# Designing a minibinder for a BamD-like protein

The target is an outer membrane lipoprotein BamD-like domain-containing protein from a Myxococcales bacterium.

Target sequence: MGDELRAELVLIGKARRALQADDPQRALELLDAHARAFPQGQMREDRQVLRIEALCAADKGQQARAEARQLLRTYPGSAHAGRVREACPTR

Starting binder sequence: MIEFIFKENGVEFKIKVEEDEDGEITDVSLEFFIPEKFIKKHPLRYRYFLRKIGRLKKFMEKSFEKGKLTKELLYNIIDKFKWLITDYVNS

Modelled complex:
Amino acid sequence: MGDELRAELVLIGKARRALQADDPQRALELLDAHARAFPQGQMREDRQVLRIEALCAADKGQQARAEARQLLRTYPGSAHAGRVREACPTR
Amino acid sequence: MIEFIFKENGVEFKIKVEEDEDGEITDVSLEFFIPEKFIKKHPLRYRYFLRKIGRLKKFMEKSFEKGKLTKELLYNIIDKFKWLITDYVNS
Repeated sequence: MGDELRAELVLIGKARRALQADDPQRALELLDAHARAFPQGQMREDRQVLRIEALCAADKGQQARAEARQLLRTYPGSAHAGRVREACPTR
Repeated sequence: MIEFIFKENGVEFKIKVEEDEDGEITDVSLEFFIPEKFIKKHPLRYRYFLRKIGRLKKFMEKSFEKGKLTKELLYNIIDKFKWLITDYVNS
């Protein structure tokens, strides 16, 4: 548990920082690496939310909104629903 | 000394970090306050939240004891604490 969580925290943290630095492609690469290594990891929802934000920043808004709808179906009671809906608005 | 404070809906979370002149972490302490109204409103959700926080706190403490708590890892852990708190107060 500790070694996997450490690796998840590093990957998700690097992805978050890449997105904050306006490098959404790098963020997507790191998020894909997390998905391959930890598909059922403790930070899988964190990954999915960040991926939606990164897709939007990478000018892939249609895909971002499609993934947002899927996430809300998967986690209908998510406390992060507002963040997900606002990540890439159509308006 | 570095101090991180996060407040949301009356829940408070504080981490104090001591570092040496080279920037290496020499001590870390964590405090949080949860209003009684959140505890009474959903006792089972509170217990689940405490378990998640406790596991992450233990992971941080063990990483520090093993000399593996870098600043990068610490910032990633802080972000996960914030995520858990947001999930709890908005659930």

Every structure and outcome here is a computer prediction, and none has been measured in the laboratory.

1. Binder Asn76, in helix 3, lies against target Leu9 and hydrogen-bonds to its backbone and to target Arg17. What does N76W do? It is expected to hurt badly, leaving no reliable model of the complex. Tryptophan probably cannot reproduce the small amide's bonds and may be too bulky for this spot.

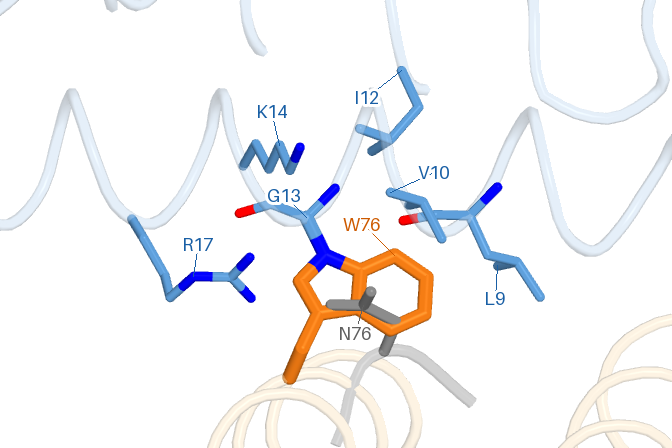
N76W near target Leu9 and Arg17, with the old side chain gray, the new one orange and the target's residues blue. Here and below, any dashes link polar atoms that lie close in one sampled model; some don't hold up in repeat predictions, and the text doesn't count them.

2. Binder Lys68 touches target Arg6, Leu73 touches target Arg6 and Leu9, and Lys80 meets target Met43 and forms a salt bridge with Asp46. How does K68R/L73R/K80L fare? The calculation strongly disfavors it and finds no dependable binding position. Extra positive charge beside Arg6 and the loss of a partner for Asp46 could both contribute.

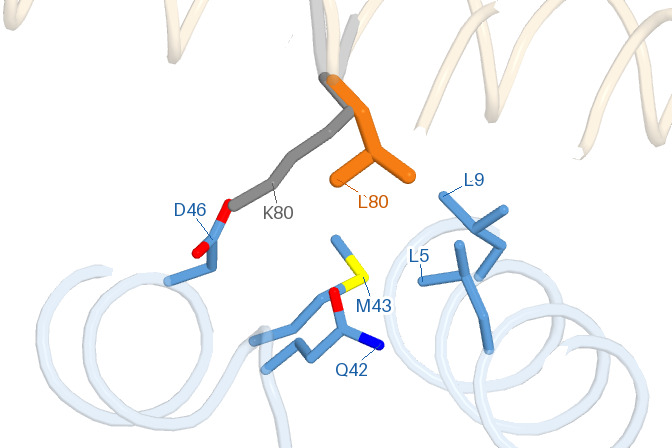
K80L laid onto the earlier design's pose, near target Leu9, Met43 and Asp46.

3. In binder helix 3, Glu72 forms a salt bridge with target Arg17, and Asp79 with target Arg16. What follows from E72K/D79P? A large loss is predicted, and the docking becomes uncertain. Lysine brings like charges together, while proline removes an acid and tends to disrupt helices, so either could be responsible.

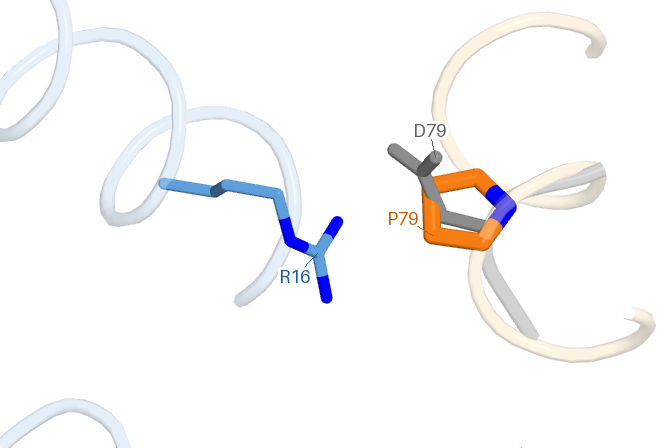
D79P laid onto the earlier design's pose, beside target Arg16.

4. Binder Phe59, in helix 2, rests on target Gly2, Leu5, Arg6 and Leu9. Binder Ile77 grazes target Leu9, and Asn90 contacts target Ala79. Where does F59Y/I77M/N90L lead? It is heavily disfavored, with no trustworthy pose to inspect. Tyrosine's hydroxyl may suit the largely nonpolar patch poorly, but the three mutations cannot be separated.

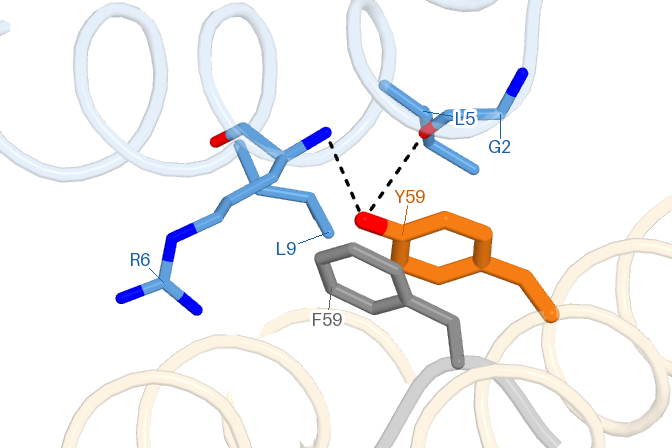
F59Y among target Gly2, Leu5, Arg6 and Leu9.

5. Binder Leu44, in helix 2, has no lasting contact with the target. Does L44E make a difference? It is expected to help greatly, and this mutant becomes the best design so far. Glu44 touches target Gly77, while binder Tyr48 gains a hydrogen bond to target Glu45 and binder Lys68 pairs with target Asp3. The bridge from binder Glu72 to target Arg17 disappears. Such scattered changes suggest that the binder settles differently, since the one contact at 44 hardly explains the gain.

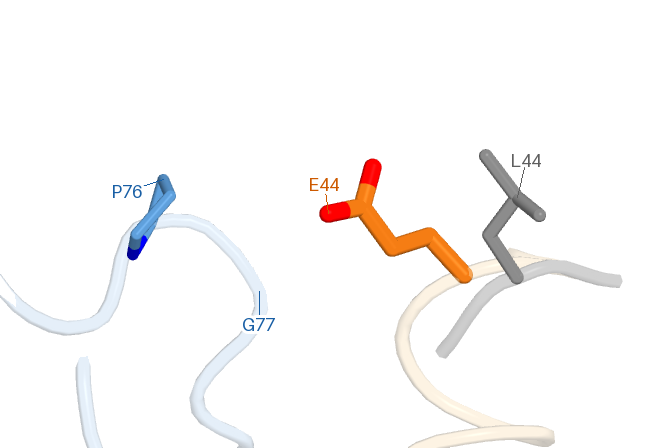
L44E near target Pro76 and Gly77, with the earlier binder laid onto the mutant's pose.

6. Binder Arg45 sits near the like-charged target Arg85, and binder Leu73 touches target Arg6 and Leu9. Binder Lys80 contacts target Leu9 and Met43 and pairs with Asp46. What comes of R45Q/L73D/K80H? The calculation favors it, and all three mutations are carried forward. Gln45 lies along the target's Gly77–Ala79 loop and bonds to the Ser78 backbone. Asp73 forms a salt bridge with target Arg6, and binder His80 hydrogen-bonds to target Arg16 and Asp46. Better charge matching is a plausible shared reason.

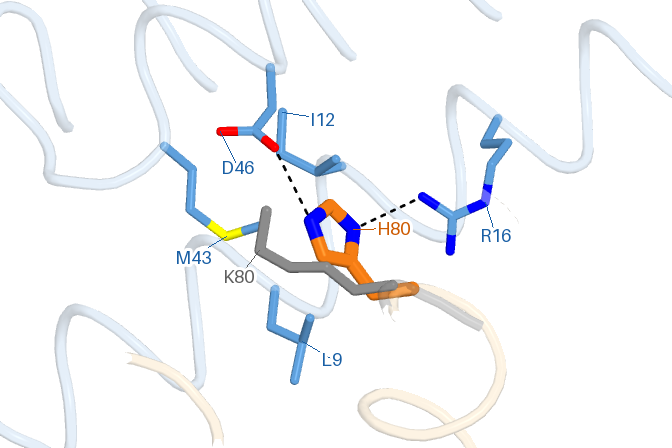
K80H among target Leu9, Arg16, Met43 and Asp46.

7. Binder Tyr48 covers target Gly77 to Ala79 and bonds to Glu45, while binder His80 links target Arg16 and Asp46. Binder Trp83 spreads across target Arg16, Asp46, Val49, Leu50 and His80. How does the interface respond to Y48T/H80R/W83D? The mutant is expected to hurt severely. Thr48 loses steady contact, Arg80 pairs with Asp46 but no longer bonds to Arg16, and Asp83 makes only a salt bridge to Arg16. That charge pair probably cannot replace the tryptophan's broad packing, though the other mutations may share the cost.

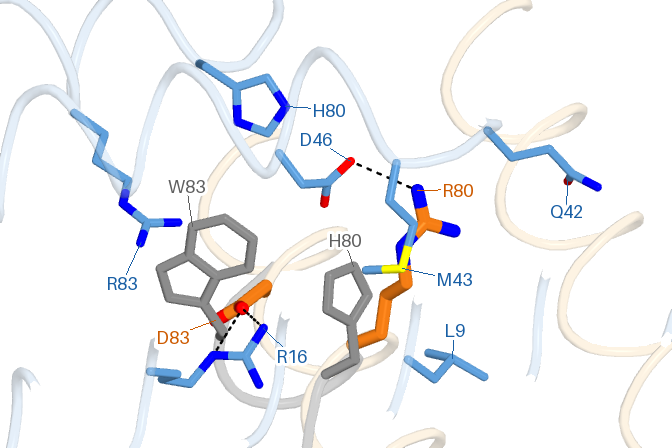
H80R and W83D near target Arg16, Met43, Asp46 and His80.

8. Binder Glu44 now just brushes target Gly77, Phe59 rests on target Gly2, Leu5 and Arg6, and Asp79 pairs with target Arg16 and Arg17. What is the effect of E44P/F59T/D79A? It is sharply disfavored. Pro44 has no steady contact, Thr59 reaches only Leu5, and Ala79 of the binder scarcely meets Arg16. Reduced packing and lost salt bridges probably add up, and proline may also disturb helix 2.

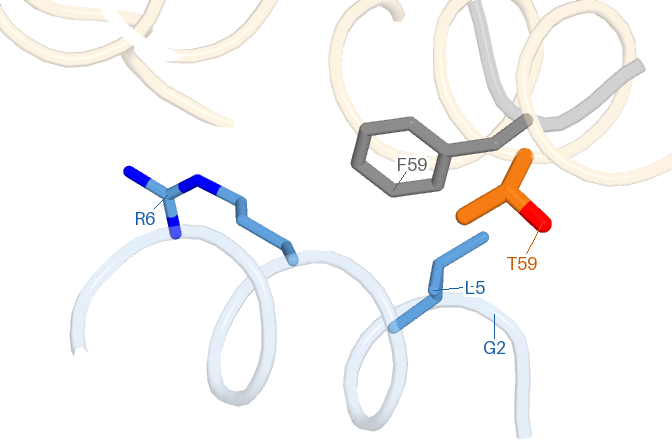
F59T beside target Gly2, Leu5 and Arg6.

9. Binder Asp73 pairs with target Arg6, Ile77 grazes target Leu9, and Thr86 makes no regular contact. What should we expect from D73N/I77Y/T86G? The calculation goes strongly against it. Tyr77 settles on Leu9 and Gly86 skims target Arg83, but Asn73 hardly reaches Arg6. Binder Ser63 also loses its bond to Arg6, and binder Arg55 its contacts with target Gln42. These losses may outweigh the new packing, and glycine may loosen helix 3.

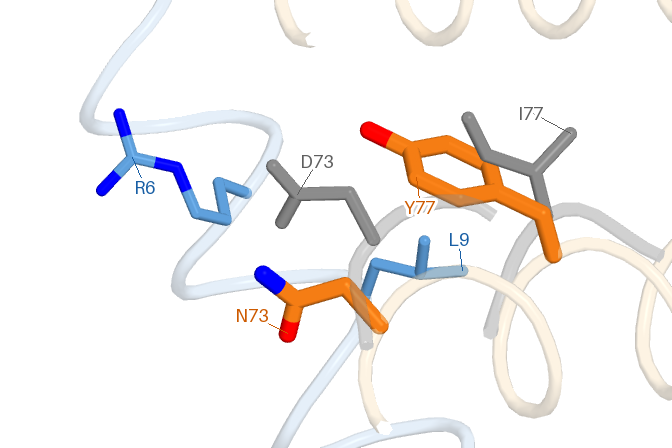
D73N and I77Y near target Arg6 and Leu9.

10. Binder Tyr48 still covers the target's Gly77–Ala79 loop, binder His80 bonds to target Arg16 and Asp46, and binder Thr86 stands clear. What happens with Y48V/H80Q/T86D? This mutant is expected to hurt. Gln80 keeps both hydrogen bonds and Asp86 finds no partner, while Val48 only skims the loop and loses the bond to target Glu45. A weaker hold there may matter, although position 48 is not tested alone.

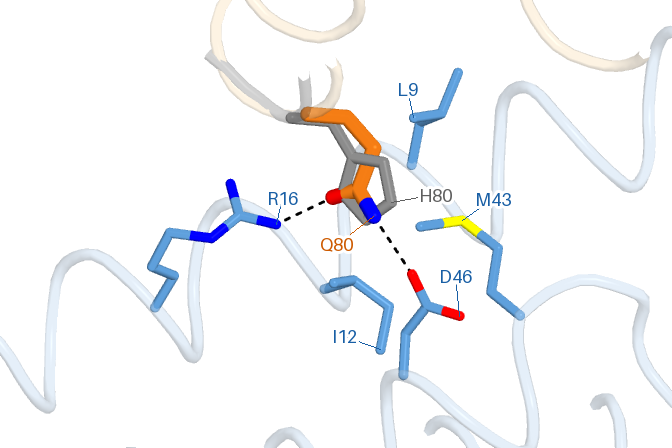
H80Q among target Leu9, Arg16, Met43 and Asp46.

11. Binder Phe59 lies on target Gly2, Leu5 and Arg6. Binder Asp87 bonds to target His80 and pairs with Arg83, and binder Ser91 brushes target Ala79. How is F59L/D87N/S91V judged? The calculation disfavors it. Leu59 touches the same three residues, Asn87 keeps the hydrogen bond without the salt bridge, and Val91 makes only glancing contacts. Leucine may cover the patch less fully than a ring, but the contacts point to no single cause.

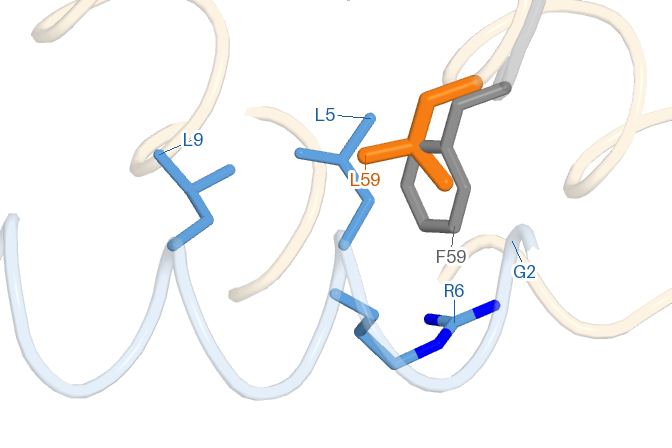
F59L against target Gly2, Leu5, Arg6 and Leu9.

12. Binder Asp73 holds target Arg6 through a salt bridge. What does D73Q do on its own? It is neither favored nor disfavored, so Asp73 stays. Gln73 hydrogen-bonds to Arg6, and the binder's contacts around target Leu9 rearrange. A negative charge therefore seems dispensable here if a polar group still reaches the arginine, which the shorter asparagine in mutant 9 scarcely did.

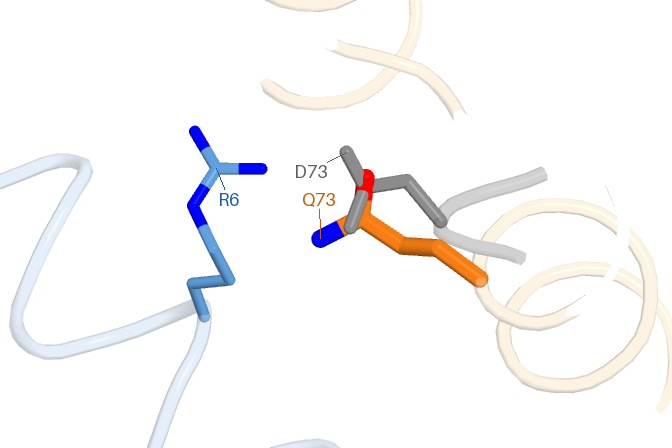
D73Q beside target Arg6.

13. Binder Leu56, in helix 2, lightly touches target Leu5 and Leu9. What does the model make of L56Y? It is expected to hurt. Tyr56 adds only a faint contact with target Met43. Elsewhere, binder Trp83 and Asp87 gain bonds to target Arg83, but binder Tyr48 leaves target Gly77 and Ser78, and binder Lys52 loses its bridge to target Glu45. The larger ring seems to shift helix 2 without finding a snug fit.

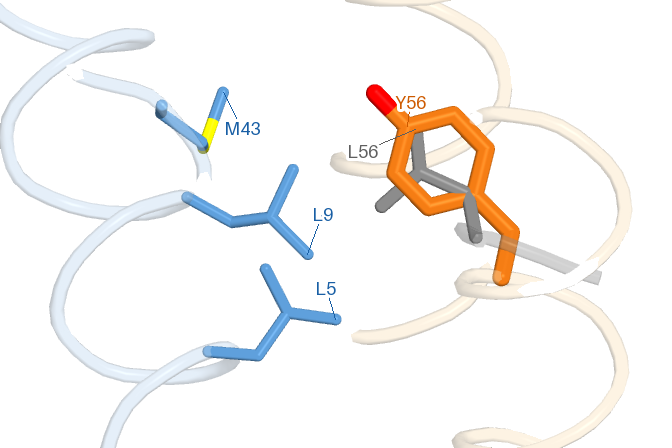
L56Y near target Leu5, Leu9 and Met43.

14. Binder Tyr48 bonds to target Glu45 and covers the Gly77–Ala79 loop, while binder Asp87 engages target His80 and Arg83. How does Y48S/D87S turn out? It is favored and becomes the best design so far. Ser48 sits against Ser78 and Ala79 and bonds to the Ala79 backbone, and Ser87 hydrogen-bonds to both His80 and Arg83. Small polar side chains may let the binder nestle closer. Threonine and valine made no such backbone bond from position 48, so reduced size alone seems insufficient.

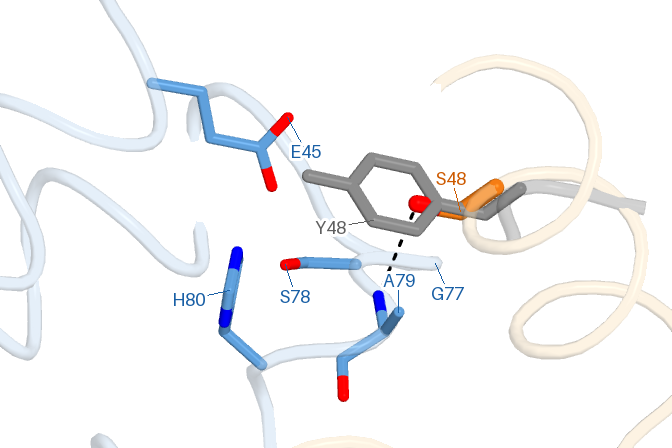
Y48S near target Glu45, Gly77, Ser78 and Ala79.

15. Binder Ser48 bonds to the backbone of target Ala79, Lys52 pairs with target Glu45 and Asp46, and Leu84 grazes target Asp46 and His80. What about S48Y/K52Y/L84Y? The calculation disfavors it by a wide margin. Tyr84 lies against target Ala79 and His80, but Tyr48 and Tyr52 make only slight contacts, and the backbone bond and both salt bridges are gone. Earlier designs accommodated Tyr48, so losing the lysine or crowding three rings together may explain much of the drop.

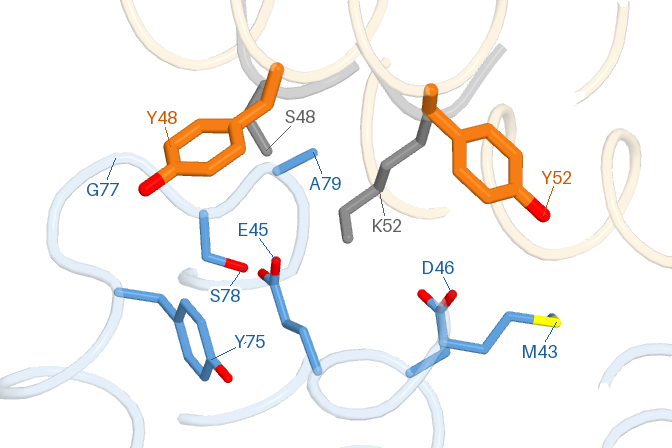
S48Y and K52Y near target Met43, Glu45, Asp46 and the Gly77–Ala79 loop.

16. Binder Gly54 and Tyr75 have no steady target contacts, and Ser91, at the chain's end, brushes target Gly82. What does G54N/Y75F/S91N bring? It is expected to help, and all three mutations are kept. Asn91 hydrogen-bonds to the backbone of target Ala79 and Gly82, Phe75 leans on target Arg17, and Asn54 stays out of contact. Binder Asp79 also regains a salt bridge to target Arg16. The added contacts plausibly explain the gain, though no one mutation can claim it.

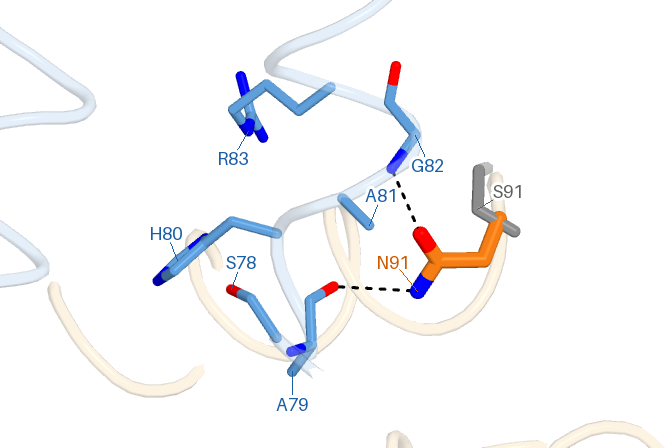
S91N beside target Ala79, His80, Gly82 and Arg83.

Mutant 16 is the best design overall. It carries L44E/R45Q/Y48S/G54N/L73D/Y75F/K80H/D87S/S91N, has a confidently modelled interface, and is predicted to bind far better than the starting design.

Final binder sequence: MIEFIFKENGVEFKIKVEEDEDGEITDVSLEFFIPEKFIKKHPEQYRSFLRKINRLKKFMEKSFEKGKLTKEDLFNIIDHFKWLITSYVNN

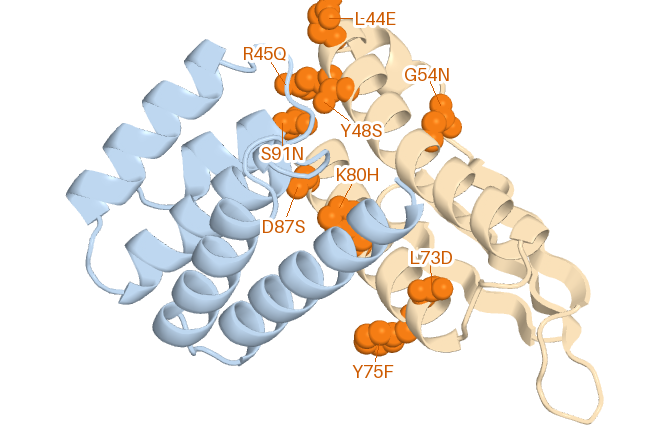
The whole final complex, with the target pale blue, the binder pale orange and the side chains that differ from the start shown as orange spheres.

For this target, the predictions favor two patches of nonpolar packing surrounded by well-matched polar groups. Binder Phe59 and Leu56 cover the patch around target Leu5 and Leu9, with the compact Asn76 also against Leu9. Binder Trp83 covers target Val49, Leu50 and His80.

The target's charged residues call for complementary partners on the binder: aspartate or glutamine at 73 for Arg6, aspartate at 79 for Arg16 and Arg17, and lysine at 52 for Glu45 and Asp46. Binder His80 fits between target Arg16 and Met43, while binder Arg55 and Ser63 hydrogen-bond to target Gln42 and Arg6, respectively. Along the target's Gly77–Arg83 stretch, the calculation favors small hydrogen-bonding side chains, namely binder Ser48, Ser87 and Asn91. It also strongly prefers glutamate to leucine at binder position 44, for reasons the contacts leave unclear.

The clearest things to avoid in the binder are tryptophan at 76 and tyrosine at 56, each disfavored on its own. Evidence from combined mutations also argues against replacing Phe59, Trp83 or Lys52, placing positive charges opposite the target's arginines, and putting proline into the binding helices.